Interface substitutions in a nanobody designed against a YbjN domain protein

The starting design was a nanobody that sat with all three CDRs against a patch of loops and strands on its target, a YbjN domain-containing protein from Dermabacteraceae. All structures and binding changes described here were predicted by computation rather than observed in experiments. Residues are numbered sequentially along each chain, not by an antibody scheme.

Target sequence: MPNGHSHDAAPAGNKLTIERLEESLERLGYAFVEDDDTPNVLRARFDHYPFTFAVAGEHSHILVVRGRWDELLSVQQKLEATRLCNHWNMERMWPKVYVRRENDSALGVYGELVFDYYYGVSDEAIDRAITCALSTTVAFFSSLSSQVSDQDEADT

Starting nanobody: QVQLQESGGGLVQPGGSLRLSCAASGDLRRVVAVGWYRQAPGHQRELVAVKAQGSYIKYTESVKGRFTISRDNARKMVYLQMNSLKPEDTAVYYCNAKVLRARGDWGGDDDYWGQGTQVTVSS

A model of the two together, with the target as the first chain:
């Protein structure tokens, strides 16, 4: 018998694992690589945007899907980039979008979904979480690319 | 390791068609994009078409509507269908695969290239 405390209520077969994420990406037909330096992280590229898939949390129960826009903005664009992200977050349920300073002169723009699977998750739900995260984050990056192009024309 | 071998090049008259093939072998599980590039004598190698995983496909402007890239994962093949060929399409065509690095930053891929196949469009 297991030791009989909190783990008896969550069957092992429903637990999120990095192997189940790999299996999901394989079922979906997606290329990825394990990050040699960071355990429980997979790296991929969709369209031309880099993505990571991570198993996180104290009990390895949190799926994090994070994409980065393939361009860097200047730090002088921080206010406008933040405004664009805030507008998306107000209008859309997914992904959470934000800017991050990458160095003294550059900003990155990110889209992120986080799923809490403390009580387990089916393979079908993992597949849907991944496809939702990819499609919504790519949609945000497409929208951002269009808006930055229009901004450049207006400034002329 | 990814190995690419092109075929299907040759001599064709203006207005004609060719289909280039690229046989891929090795570890293809990390291939995130496939593409075709070309190089004419005295010019730099230029993009013709790229197909990334997801929905992204890009063509250089001069070939839009005439060329089509496709990928058959079951046969491990990449194709370039070239229609309405013009003399300016004359070049060596190279198959390309972009492979995720096992280590590195967010944006690093390794490029793998085939040996090239000659396409000549002349009357």
């Amino acid at each position: 018998m297991p030791n009989g405390h909190s783990h008896d209520a969550a069957p092992a077969g429903n637990k999120l694992t990095i192997e189940r994420l790999e299996e999901s990406l394989e079922r979906l037909g997606y290329a990825f690589v394990e990050d040699d330096d960071t355990p429980n992280v997979l790296r991929a590229r969709f369209d031309h945007y880099p993505f990571t898939f991570a198993v996180a949390g104290e009990h390895s129960h949190i799926l994090v899907v994070r994409g980065r826009w393939d361009e860097l903005l200047s730090v002088q664009q921080k206010l406008e980039a933040t405004r664009l992200c805030n507008h998306w977050n107000m209008e859309r349920m997914w992904p959470k979008v934000y800017v991050r300073r990458e160095n003294d002169s550059a900003l990155g723009v990110y889209g992120e979904l986080v799923f809490d699977y403390y009580y387990g998750v089916s393979d079908e739900a993992i597949d849907r979480a991944i496809t939702c995260a990819l499609s919504t984050t790519v949609a945000f990056f497409s929208s951002l690319s269009s808006q930055v192009s229009d901004q450049d024309e207006a400034d002329t | 390791q990814v190995q690419l071998q092109e075929s299907g090049g040759g001599l064709v008259q203006p207005g004609g068609s060719l289909r280039l093939s690229c046989a891929a072998s090795g570890d293809l599980r990390r291939v995130v994009a496939v593409g075709w590039y070309r190089q004419a004598p005295g010019h730099q190698r230029e993009l013709v078409a790229v197909k990334a995983q997801g929905s992204y496909i890009k063509y250089t402007e001069s070939v839009k509507g005439r060329f089509t890239i496709s990928r058959d994962n079951a046969r491990k093949m990449v194709y370039l269908q070239m229609n309405s060929l013009k003399p300016e399409d004359t070049a060596v065509y190279y198959c390309n695969a972009k492979v995720l690095r096992a280590r590195g930053d967010w944006g690093g891929d390794d490029d793998y290239w085939g040996q090239g196949t000659q396409v000549t469009v002349s009357s």

In CDR1, Arg30 rested on target Val33 and Val32 on target Arg45. In CDR2, Gln53 lay against target Tyr30, Ala31 and Phe46 and hydrogen-bonded to the target backbone, while Ala52, Ser55 and Tyr56 gathered around target Asp47. From CDR3, Leu100 covered target Phe32, Val33 and Ala44, Trp106 met target Pro50, Phe51, Thr52 and Arg68, and Asp109 formed a salt bridge with target Arg45.

Given Tyr56→Leu/Ala102→Gly, the first variant was expected to bind better than the starting design, and it became the current lead. Leu56 preserved the tyrosine's contacts with target Asp47 and His48, and Gly102 kept the backbone hydrogen bond to target Asp36. Binder Ser55 gained a hydrogen bond to target Asp47, which may have helped, but neither substitution could be credited separately.

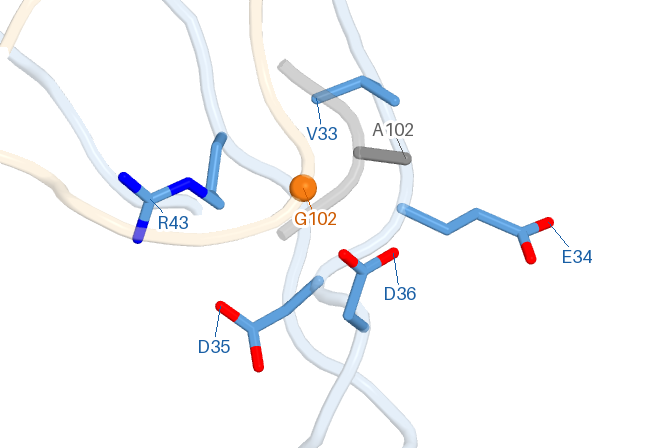
Ala102→Gly beside target Val33 to Asp36 and Arg43, with the old side chain in gray, the new in orange and target residues in blue. Dashes in these pictures mark polar contacts in a single prediction; the description keeps to bonds found in a majority of the models.

With Arg103→Leu applied, binding was presumably reduced, and the lead was retained. The arginine had formed salt bridges with target Asp36 and Asp37, whereas leucine offered only a backbone hydrogen bond to target Arg43. This acidic loop probably favored a positive partner over a hydrocarbon side chain.

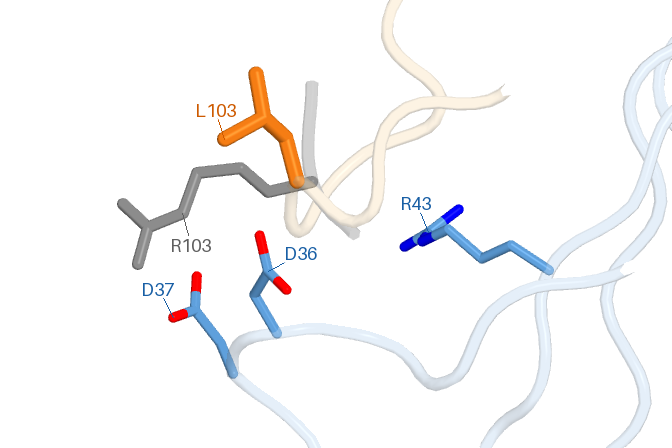
Arg103→Leu with target Asp36, Asp37 and Arg43.

Gly104→Asp gave what was predicted to be a better binder and was carried forward. Glycine had only grazed target Arg43, but aspartate formed a salt bridge with target Arg68, and binder Trp106 gained contact with target Glu71. Placing a carboxylate beside these basic strand residues was the likely benefit.

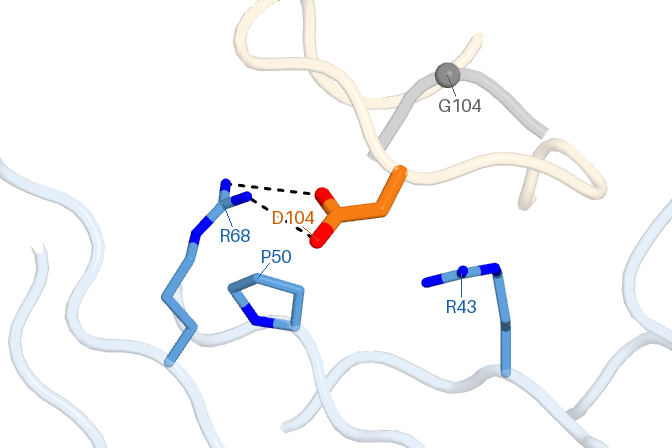
Gly104→Asp with target Arg43, Pro50 and Arg68.

For Ala52→Thr/Gln53→Ser/Ser55→Asp, the prediction was a large impairment, and the variant was discarded. It could not be placed reliably on the target, so its contacts were unknown. Serine may have been too short to replace the glutamine's hydrogen bonds, and Asp55 may have been repelled by target Asp47, but both ideas remained conjecture.

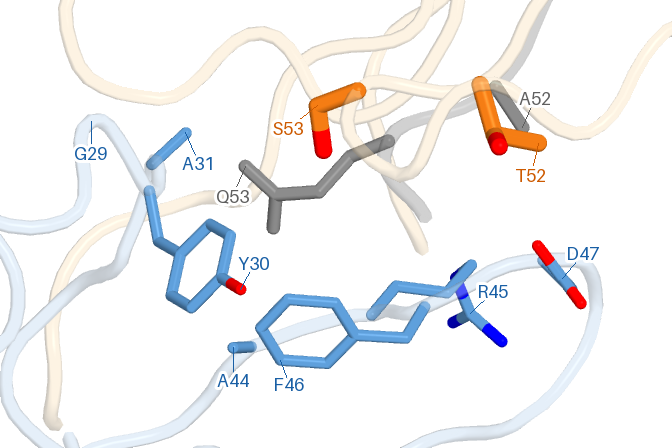
Gln53→Ser and Ala52→Thr laid onto the earlier design's pose, with target Gly29 to Ala31 and Ala44 to Asp47.

Given Val32→Tyr/Ala33→Ser/Ile57→Thr, the next variant was expected to surpass the current lead, which it replaced. Tyr32 kept the valine's contact with target Arg45 and also reached target His48, to which Ser33 made a new hydrogen bond. Binder Lys98 settled against the same histidine and Leu100 extended to target Ala31, while Ala52 left target Asp47. Position 57 had no stable contact before or after. Fuller engagement of the histidine, whose ring can both pack and hydrogen-bond, plausibly explained the joint gain.

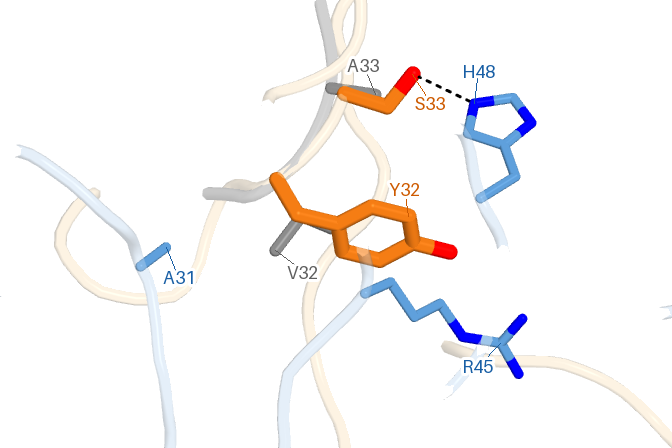
Val32→Tyr and Ala33→Ser with target Ala31, Arg45 and His48.

With Trp106→Arg applied, binding was presumably maintained, and the lead stood. The tryptophan by now lay against target Arg68, Glu71, Leu72 and Glu102. Arginine still touched target Arg68 and Leu72 and formed a salt bridge with target Glu102, a gain perhaps offset by the nearby positive charge of Arg68.

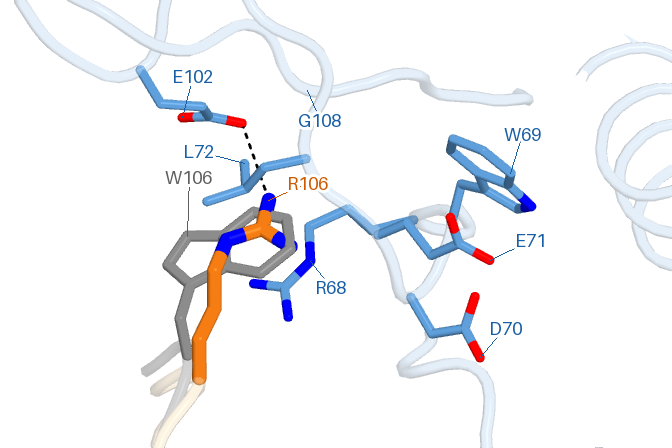
Trp106→Arg with target Arg68, Glu71, Leu72 and Glu102.

Trp106→Asp was predicted to be a neutral change and was not adopted. Aspartate kept none of the tryptophan's packing and found no lasting partner. The indole's broad contact therefore seemed to contribute less than its size suggested.

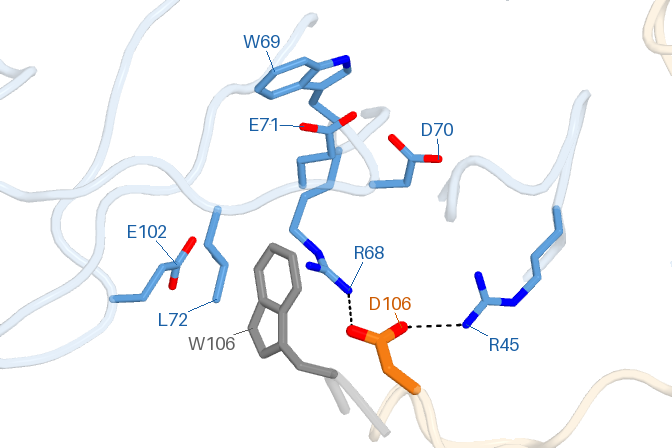
Trp106→Asp with target Arg45, Arg68 to Leu72 and Glu102.

For Gln53→Leu, the modelled effect was an impairment, so glutamine stayed. Leucine retained contact with target Tyr30 and Ala31 and the main-chain bond to target Asp47, but lost target Phe46 and the hydrogen bonds to the backbone of target Ala31 and Arg45. Those bonds require a polar side chain, and their loss apparently outweighed a new salt bridge between binder Asp104 and target Arg43.

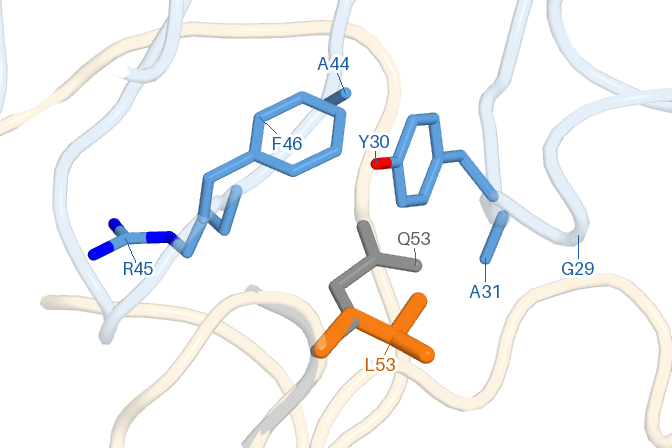
Gln53→Leu with target Tyr30, Ala31, Arg45 and Phe46.

Given Gly102→Leu/Asp109→Ala, the variant was expected to fall far short of the current lead and was set aside. Leu102 traded the backbone bond to target Asp36 for one to target Arg43 and leaned on target Val33, while Ala109 could not pair with target Arg45. Binder Asp104 also lost its salt bridge to target Arg68, and Trp106 shifted from target Glu71 and Leu72 toward Pro50. Bulk at position 102 may have rearranged CDR3, although that substitution was not tested alone.

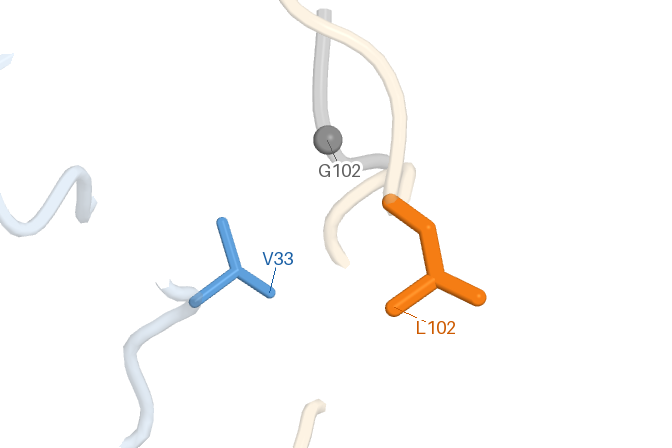
Gly102→Leu beside target Val33, with the old binder laid onto the new pose.

With Asp105→Ile applied, predicted binding held steady, and the lead was unchanged. Both side chains merely brushed target Arg45, which probably explained why such different chemistries were interchangeable.

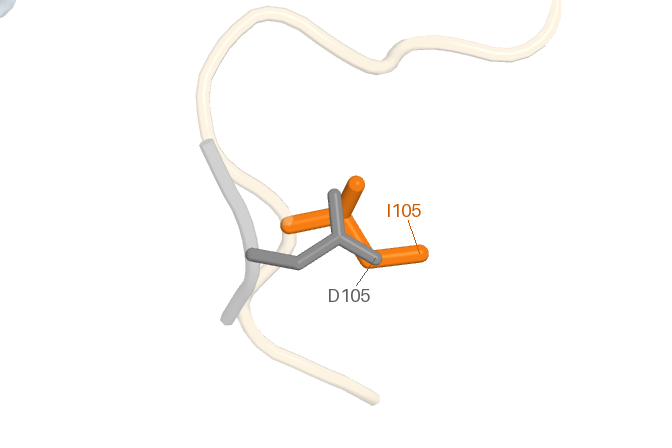
Asp105→Ile, with no target residue near enough to be drawn.

Ser55→Tyr was computed to be about neutral and was not kept. The backbone hydrogen bond to target Asp47 survived, while the serine's side-chain bond gave way to ring packing against target Asp47, Ser135 and Val138. The exchange may have been roughly even.

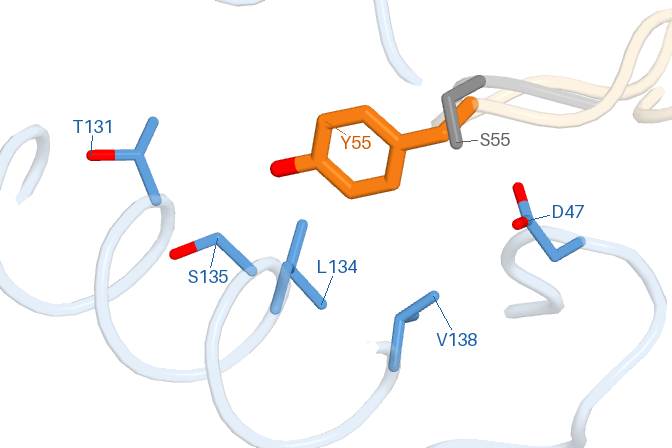
Ser55→Tyr with target Asp47, Thr131, Leu134, Ser135 and Val138.

For Ser55→Asn, the prediction was again little change, and serine remained. Asparagine held only the backbone bond to target Asp47, suggesting that the serine's side-chain bond was dispensable even without new packing to compensate.

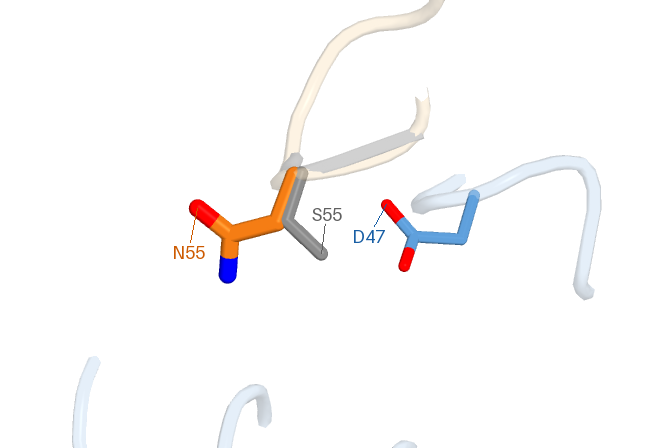
Ser55→Asn beside target Asp47.

Given Ser33→Phe/Asp104→Pro, the variant was expected to bind far more weakly than the current lead and was rejected. Phe33 pressed against target His48 instead of hydrogen-bonding to it, and binder Tyr32 and Lys98 both lost that histidine, possibly through crowding. Pro104 touched target Arg43 but had no charge to pair with target Arg68. Either disruption, or both, could have been responsible.

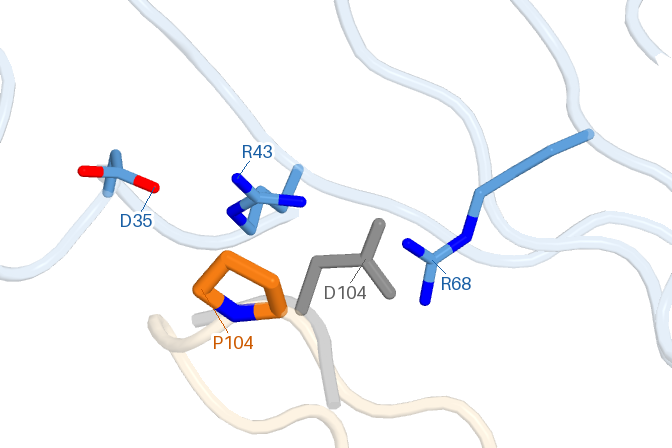
Asp104→Pro with target Asp35, Arg43 and Arg68.

With Ser33→Gly/Leu100→Thr/Asp104→Arg applied, binding was presumably much reduced, and the lead again stood. Gly33 gave up the hydrogen bond to target His48, and the smaller, more polar Thr100 lost target Ala31, Phe32 and Arg45 while picking up Arg43. Arg104 found partners in target Glu102 and Tyr110 but brought its positive charge close to target Arg68 and Arg100. Each substitution carried a plausible cost, and their shares could not be separated.

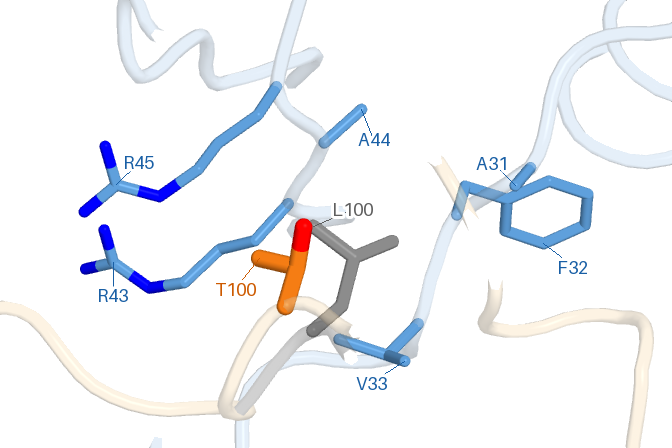
Leu100→Thr with target Ala31 to Val33 and Arg43 to Arg45.

Ser55→Tyr/Lys98→Gly was modelled as a neutral pair and was not taken forward. Tyr55 sat as it had alone, while Gly98 lost the lysine's contact with target His48, which binder Ala52 now touched. Since the tyrosine had been neutral by itself, the lysine appeared to add little.

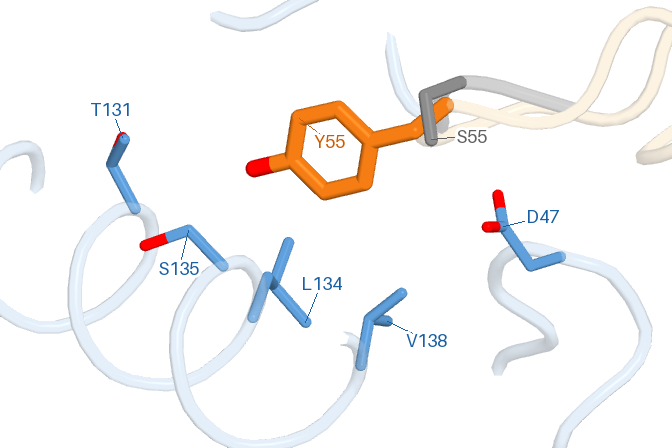
Ser55→Tyr in the double variant, with target Asp47, Ser135 and Val138.

For Asp109→Ser, no appreciable change in binding was predicted, and aspartate was retained. The salt bridge to target Arg45 disappeared, as did the contact of binder Trp106 with target Glu71. The bridge thus seemed expendable, which pointed toward Leu102 as the likelier liability in Gly102→Leu/Asp109→Ala.

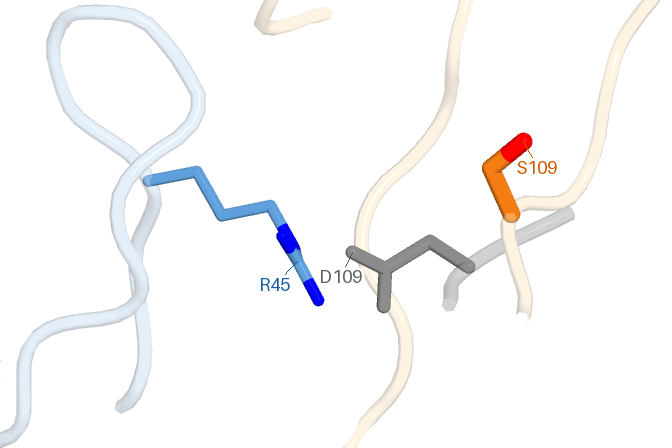
Asp109→Ser beside target Arg45.

Given Asp104→Glu, the variant was expected to equal the current lead and did not displace it. The longer side chain kept the salt bridge to target Arg68, lay against that residue and also paired with target Arg43, while binder Trp106 lost target Glu71. Negative charge here appeared to matter more than exact length.

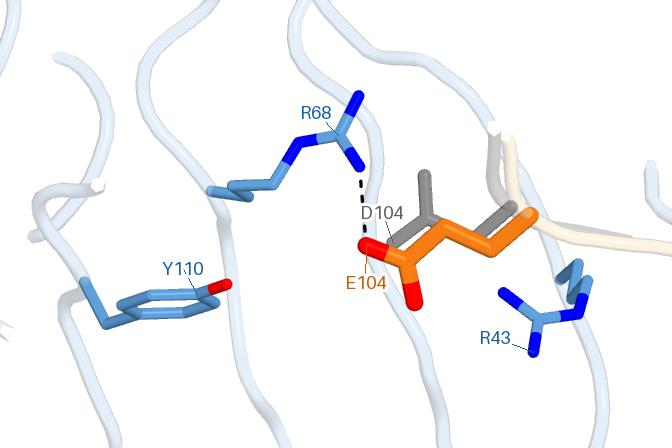
Asp104→Glu with target Arg43, Arg68 and Tyr110.

The best design overall carried Val32→Tyr/Ala33→Ser/Tyr56→Leu/Ile57→Thr/Ala102→Gly/Gly104→Asp. It was predicted to bind far better than the starting nanobody, with a confidently modelled interface.

Final sequence: QVQLQESGGGLVQPGGSLRLSCAASGDLRRVYSVGWYRQAPGHQRELVAVKAQGSLTKYTESVKGRFTISRDNARKMVYLQMNSLKPEDTAVYYCNAKVLRGRDDWGGDDDYWGQGTQVTVSS

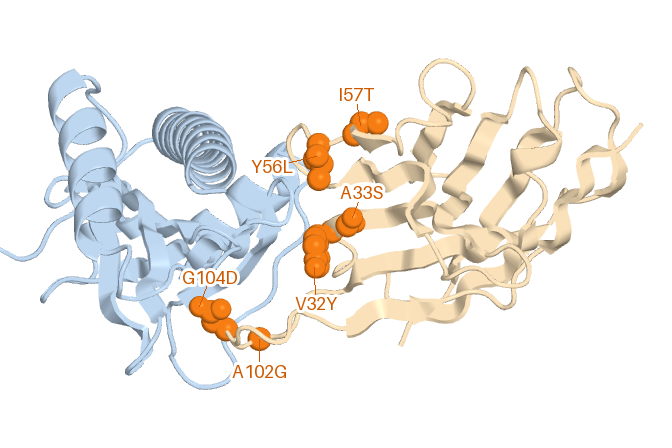
The final complex, with the target in pale blue, the binder in pale orange and side chains that differ from the start as orange spheres.

Taken together, the predictions favored a binder with glutamine at position 53 to hydrogen-bond to the target backbone, arginine at 103 for the acidic loop at target Asp36 and Asp37, and aspartate or glutamate at 104 for target Arg68. Each preference was supported by a substitution made alone. Less directly, combined substitutions favored tyrosine at 32 and a small hydrogen-bonding residue at 33 around target His48, leucine at 100 over the hydrophobic patch at target Ala31 to Val33, and leucine at 56 together with glycine at 102. Binder positions 55, 98, 105, 106 and 109 tolerated replacement, even where contacts were lost. The predictions argued against leucine at 53 or 103 and, more tentatively, against bulk at 33 or 102, a small polar residue at 100, proline or positive charge at 104, and changing positions 52, 53 and 55 at once.